Mutations in a minibinder against a molybdenum-pterin binding protein

The target was a molybdenum-pterin binding domain-containing protein from Campylobacterales.

Target sequence: MNKLEAKVLKIKSKESLNLVSFSFNSKTLSMISLDLNEEIKEQKKVLLSVKPTNITLAKNFEGFLSSSNRLLGKIANIEIGELLSSVTCDVDGTFIEAIITTNSLEQMNLALEEEIILLFKASDLAILEVLND

Starting binder sequence: GLTPEDREKIAKQMELYARQPKLVVKAYKEAGNSKAGLRLVAFMLYVLVNHMEIYAERVQEKANQ

The predicted pose of the binder on its target:
Amino acid sequence: MNKLEAKVLKIKSKESLNLVSFSFNSKTLSMISLDLNEEIKEQKKVLLSVKPTNITLAKNFEGFLSSSNRLLGKIANIEIGELLSSVTCDVDGTFIEAIITTNSLEQMNLALEEEIILLFKASDLAILEVLND
Amino acid sequence: GLTPEDREKIAKQMELYARQPKLVVKAYKEAGNSKAGLRLVAFMLYVLVNHMEIYAERVQEKANQ
């Protein structure tokens, strides 16, 4: 499973939703949550996760995207299946797996050591736990 | 197997998930016939289910340690 170590930056709440931003390796990530553990406050260290199937990969892309979370990584491993392929990306020492169709892998001509953009929505990011230091 | 610390963290997270359906029910009652209100309810259900699915994988991982 994907595990991202991050620090809480801001919490914005309206009705039963919380929009939480995090610092992850000098980048900002966003998460939407219904309820928060009371320990979740600014500057708290947390472990985040996003499903590999909820990650979109992009290369050579220009324009605007509505995906709130955008990370630049380098392809470290590719496991090719018949229908689905696993792409593991090194994002500043954090390894993040994306699962895409094998057709997409082939059409994008993805290769080891390539730079790649990882995209995922704030609604797809979750807090796994608070990290104690 | 699960450590005592893991069991405590899981128990806290289960309590957090147990509270969230009530938030969805409240949002549903407040929505009335509003399209925007019912869209919010559907979105809250998606977020809740998605977070629970991710956490289920974490629990499985800890059980396999």

All structures and outcomes described here were computed, and none was measured experimentally.

The first variant, p.Arg58Tyr, was predicted to impair binding. In the starting design, which served as the template, Arg58 on the binder's second helix lay against target Met1 and Leu128 and formed a salt bridge with Glu129, despite the like charge of nearby Lys3. Losing that bridge may have mattered, but the variant could not be placed reliably on the target.

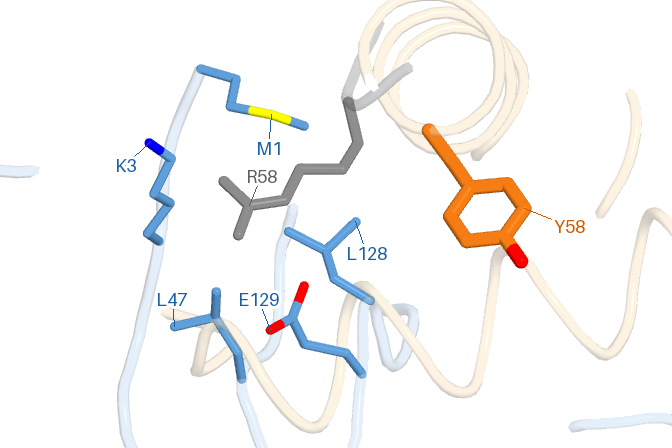
Binder p.Arg58Tyr laid onto the template's pose near target Met1, Lys3, Leu128 and Glu129, with the old side chain gray, the new one orange and target residues blue. Only one of the repeated predictions is pictured each time, with dashes for its possible hydrogen bonds; the text goes by what most predictions agree on, which may be fewer bonds.

With p.Leu40Lys, predicted binding was essentially unchanged. The leucine, in the second helix, had only grazed target Leu17, whereas the lysine formed a salt bridge with target Glu15 and a hydrogen bond to its backbone. Binder Lys12 also paired with target Glu39. Exposed charge pairs compete with water and often yield little, which may explain the result. The template was kept.

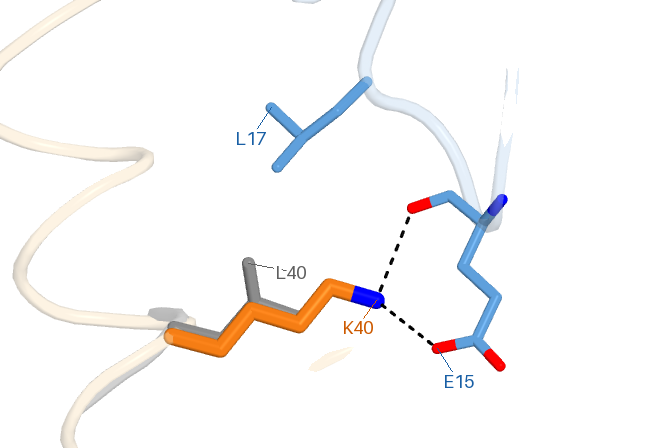
Binder p.Leu40Lys beside target Glu15 and Leu17.

Together, p.Tyr46Gln and p.Glu53Pro were predicted to impair binding. Binder Tyr46 had rested on target Ser123 and hydrogen-bonded to Asp124, while binder Glu53 had formed a salt bridge with target Lys51. Glutamine lacks the ring, and proline both removes the charge and tends to distort a helix. Either could have been responsible, and the variant, which had no dependable pose, was dropped.

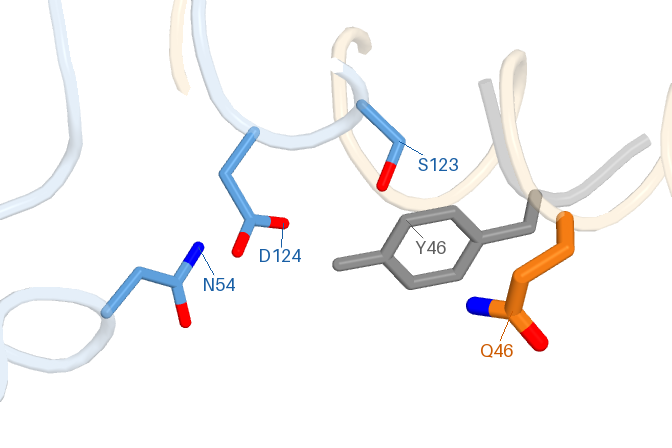
Binder p.Tyr46Gln near target Asn54, Ser123 and Asp124.

The pair p.Gln13Val and p.Asn50Arg was also expected to impair binding and was discarded. Gln13, in the first helix, had no lasting contact with the target, but Asn50, in the second, had hydrogen-bonded to the backbone of target Ser123. The variant's placement was uncertain, and the two effects could not be separated.

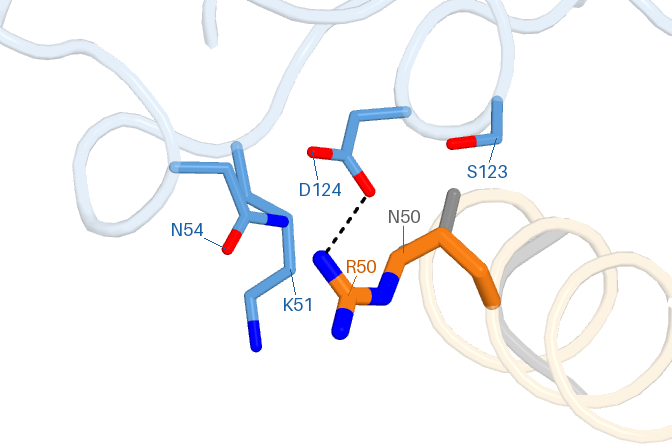
Binder p.Asn50Arg near target Lys51, Ser123 and Asp124.

The mutation p.Phe43Leu was predicted to improve binding and gave a new template. The phenylalanine, in the second helix, had packed against target Ile32 and Ser123; the smaller leucine merely brushed Ser123. Binder Asn50 also lost its bond to the Ser123 backbone. These losses did not explain the gain, although removing the ring may have let the helix settle differently.

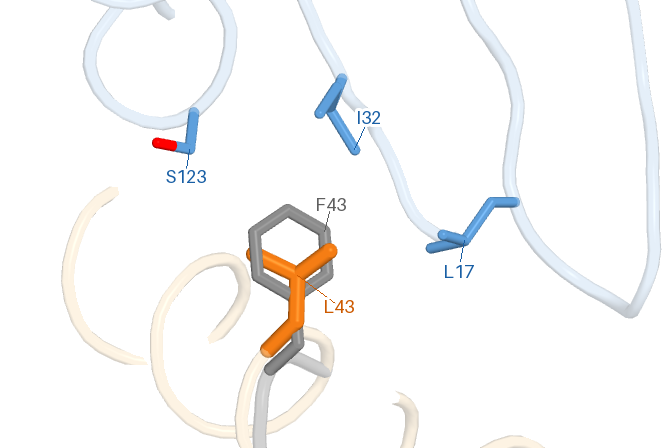
Binder p.Phe43Leu with target Leu17, Ile32 and Ser123.

Combining p.Ala11Lys with p.Arg58Tyr was predicted to impair binding severely. Ala11, in the first helix, had no steady partner on the target, whereas Arg58 still held target Met1, Leu128 and Glu129. No credible pose emerged, and neither mutation was retained.

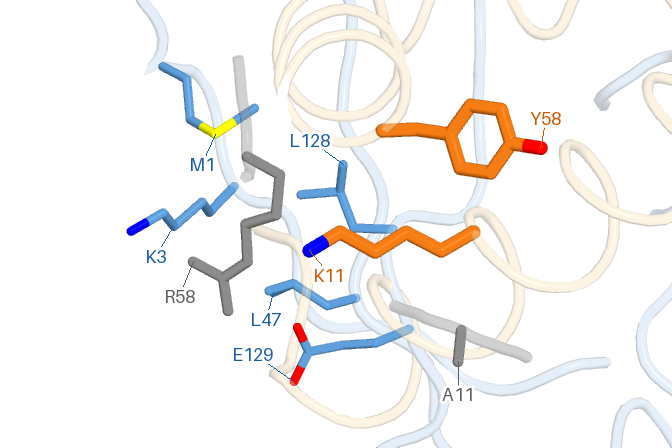
Binder p.Arg58Tyr and p.Ala11Lys laid onto the template's pose, with target Met1, Lys3, Leu128 and Glu129.

Alone on the same template, p.Arg58Tyr was again predicted to impair binding severely. The variant could not be positioned reliably and was set aside. Replacing the arginine, with its salt bridge to target Glu129, was thus enough to account for the preceding result.

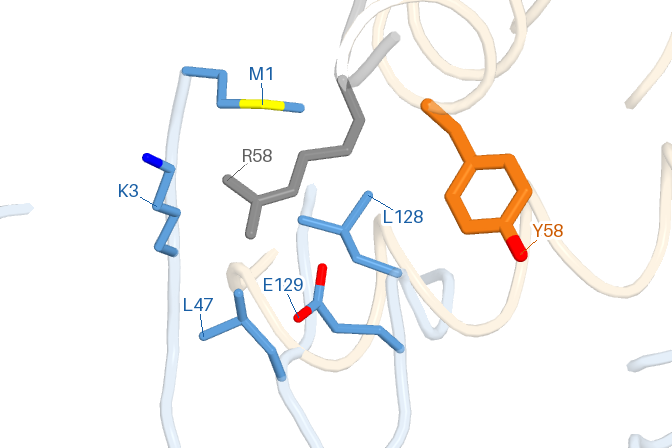
Binder p.Arg58Tyr laid onto the template's pose near target Met1, Leu128 and Glu129.

As a single mutation, p.Asn50Arg was predicted to impair binding, so the asparagine stayed. In this template it hydrogen-bonded to target Lys51 and the backbone of Asp124. Arginine packed against Asp124 and formed a salt bridge with it, but gave up those bonds and brought a positive charge close to Lys51. A short, neutral amide apparently suited this site better.

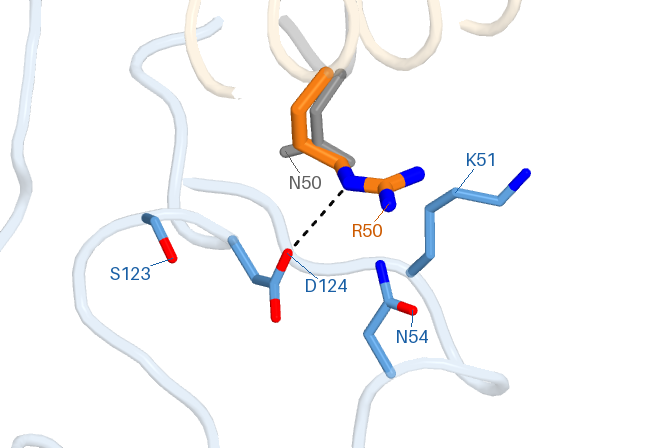
Binder p.Asn50Arg between target Lys51 and Asp124.

By itself, p.Ala11Lys was predicted to improve binding and joined the template. Neither residue made steady contact with the target. Elsewhere, binder Gln20 gained a hydrogen bond to the backbone of target Asp35, and binder His51 lost one to the backbone of Ile32. The benefit was presumably indirect.

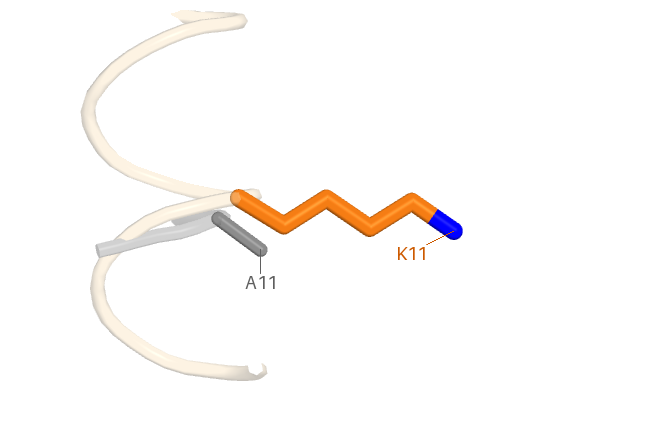
Binder p.Ala11Lys, with no target residue close enough to draw.

The variant carrying p.Ala18Gly and p.His51Asn was predicted to improve binding, and both mutations were carried forward. Position 18, in the first helix, stayed clear of the target. Binder His51, in the second, had packed on target Met31, Ser33 and Ala126 and hydrogen-bonded to the Leu125 backbone; asparagine only skimmed Leu125 and Ala126. Binder Gln20 also lost its backbone bond to target Asp35. The contacts offered no explanation, and neither mutation could be credited individually.

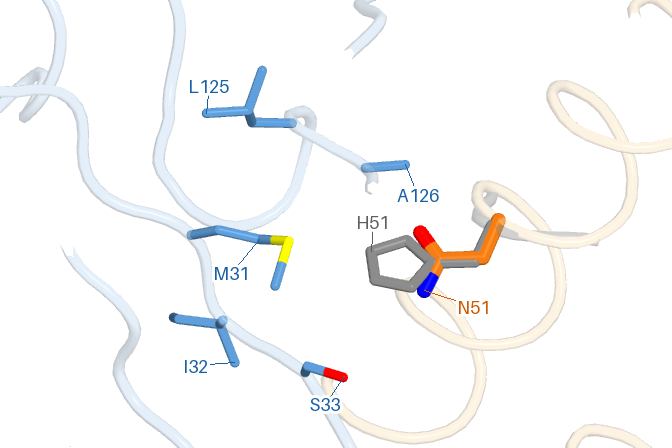
Binder p.His51Asn near target Met31, Ser33, Leu125 and Ala126.

On this updated template, p.Arg58Tyr was predicted to impair binding greatly and was rejected. Arg58 had kept its packing on target Met1 and Leu128 and its bridge to Glu129, and without it the complex again had no trustworthy pose.

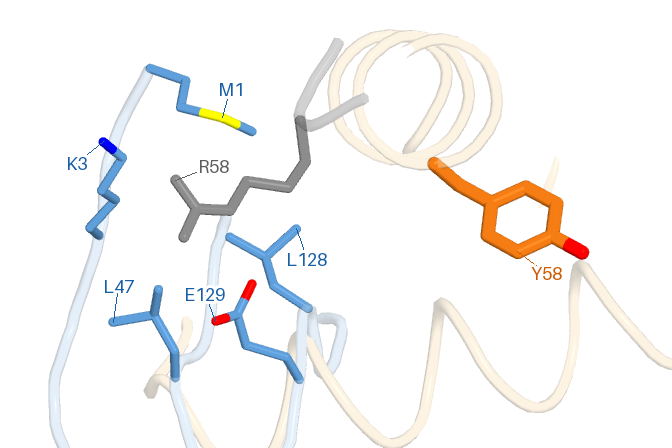
Binder p.Arg58Tyr laid onto the template's pose beside target Met1, Lys3, Leu128 and Glu129.

Pairing p.Pro21Tyr with p.Arg58Tyr was predicted to improve binding, and both entered the template. Binder Tyr58 spread across target Met1, Lys3, Leu47, Leu128 and Glu129, hydrogen-bonding to Glu129 and removing the like-charge pairing with Lys3. Binder Lys9 gained a salt bridge to Glu129, Gln20 recovered its bond to the target Asp35 backbone, and Leu23 packed on Asp35. Binder Glu30 no longer sat near the like charge of target Glu15, while binder Ile54 lost contact with target Ala126.

Position 21 made no steady target contact with either residue, yet p.Arg58Tyr alone had fared poorly on this same template. Replacing the proline may have altered the first helix enough to support a pose that suited Tyr58. Because p.Pro21Tyr was not tested alone, its separate effect remained unknown.

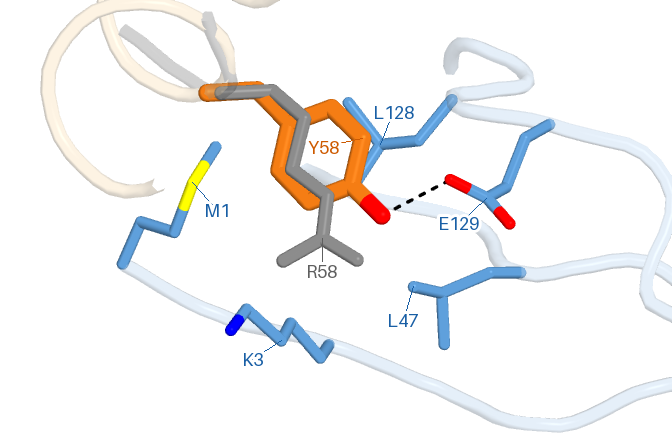
Binder p.Arg58Tyr with target Met1, Lys3, Leu47, Leu128 and Glu129.

The mutation p.Asp6Glu left predicted binding about the same and was not adopted. It lengthened an acidic side chain in the first helix, and neither form engaged the target.

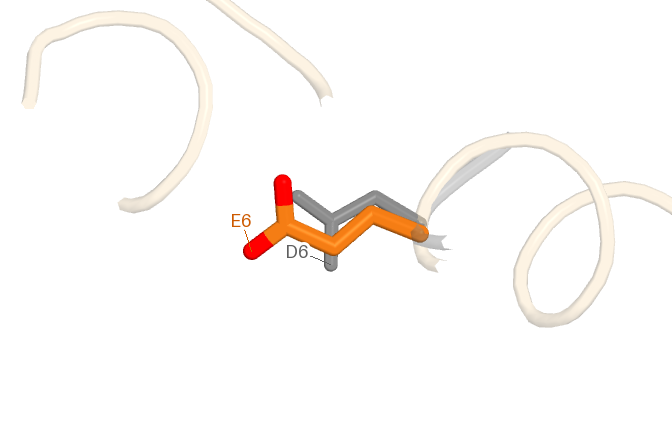
Binder p.Asp6Glu, with no target residue near enough to show.

With p.Tyr46Leu, binding was predicted to be greatly impaired. The tyrosine had packed on target Ser123 and Asp124 and hydrogen-bonded to Asp124, whereas leucine made no steady contact. Binder Val47 also lost its packing on Ser123, and Asn50 its bond to target Lys51. The ring's reach and its hydroxyl probably anchored this stretch of the helix, and Tyr46 was kept.

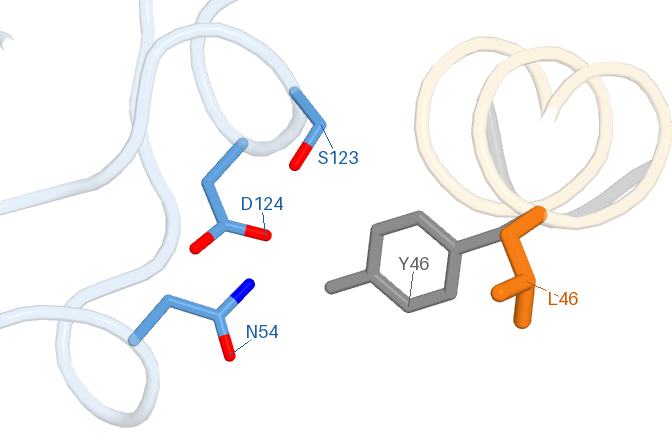
Binder p.Tyr46Leu near target Ser123 and Asp124.

The variant p.Asn50Trp was predicted to impair binding sharply and was discarded. Tryptophan lay against target Lys51, Ser123, Asp124, Leu125 and Ala126 and hydrogen-bonded to the Ser123 backbone, and binder Ile54 reached target Met1. However, the asparagine's bonds to Lys51 and the Asp124 backbone disappeared, binder Tyr46 lost its packing on Asp124, and binder Val47 left target Ile32 and Ser123. Like arginine, tryptophan seemed a poor substitute for a compact amide, and its bulk probably displaced its neighbors.

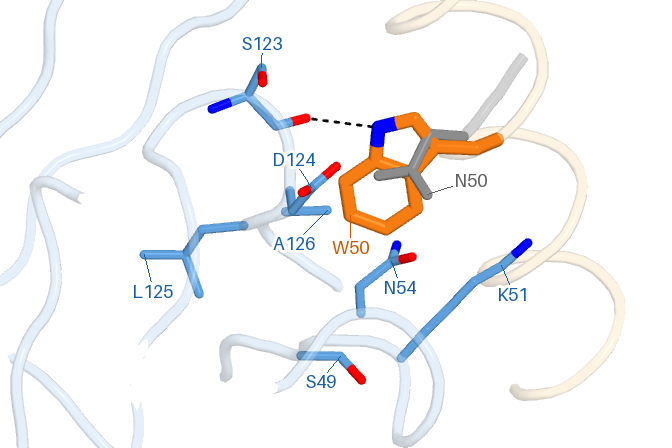
Binder p.Asn50Trp among target Lys51, Ser123, Asp124, Leu125 and Ala126.

Introducing p.Asp6Glu with p.Ile10Val was predicted to improve binding, and the pair was retained. Both positions lay in the first helix without steady target contacts, so the interface did not explain the gain. Since p.Asp6Glu alone had been neutral, the result pointed to the smaller Val10, either by itself or together with Glu6.

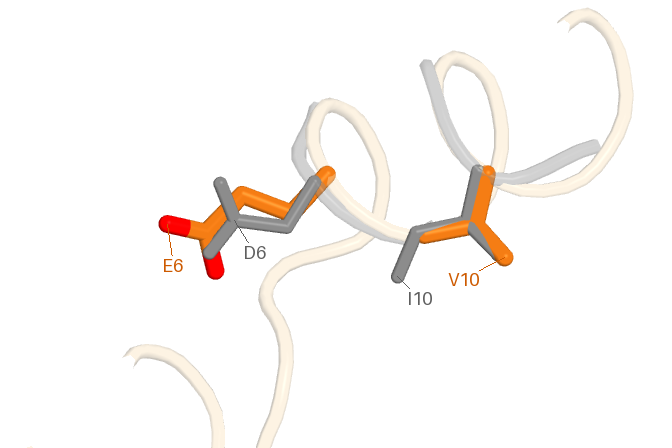
Binder p.Asp6Glu and p.Ile10Val, with no target residue close enough to draw.

The combination of p.Leu23Gly and p.Val24Ile made little difference to predicted binding. In the first helix, glycine gave up the leucine's packing on target Asp35, while isoleucine packed on target Leu34, which valine had scarcely reached. The loss and gain may have offset each other, and the template stood.

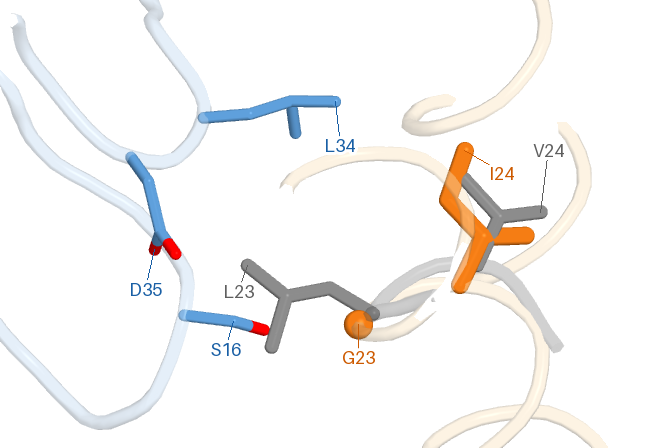
Binder p.Leu23Gly and p.Val24Ile near target Ser16, Leu34 and Asp35.

The best design therefore carried p.Asp6Glu, p.Ile10Val, p.Ala11Lys, p.Ala18Gly, p.Pro21Tyr, p.Phe43Leu, p.His51Asn and p.Arg58Tyr. It was predicted to bind far better than the starting design, with a confidently modelled interface.

Final binder sequence: GLTPEEREKVKKQMELYGRQYKLVVKAYKEAGNSKAGLRLVALMLYVLVNNMEIYAEYVQEKANQ

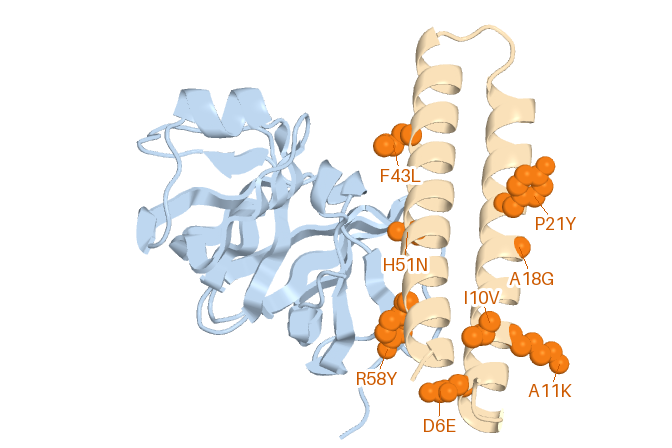
The final complex, with the target pale blue, the binder pale orange and side chains that differ from the start as orange spheres.

The predictions favored a second helix with Tyr46 against target Ser123 and Asp124, and a small, neutral Asn50 bonded to target Lys51 and the Asp124 backbone. Leucine was preferred to phenylalanine at binder position 43. Tyrosine at 58 covered target Met1, Lys3, Leu47, Leu128 and Glu129, but was favored over arginine only when Tyr21 accompanied it.

Other contacts in the final model were mostly untested individually. Hydrophobic binder residues Leu40, Met44 and Val47 met target Leu17, Leu34 and Ile32, respectively, while binder Leu16, Gln20 and Leu23 lined the target loop from Leu34 to Asn37. Acidic binder residues Glu53 and Glu61 paired with target Lys51 and Lys3, and binder Lys9 and Lys62 with target Glu129. The predictions argued against leucine at 46, large side chains at 50, Tyr58 alongside Pro21, and added contacts that came at the expense of existing hydrogen bonds and neighboring packing.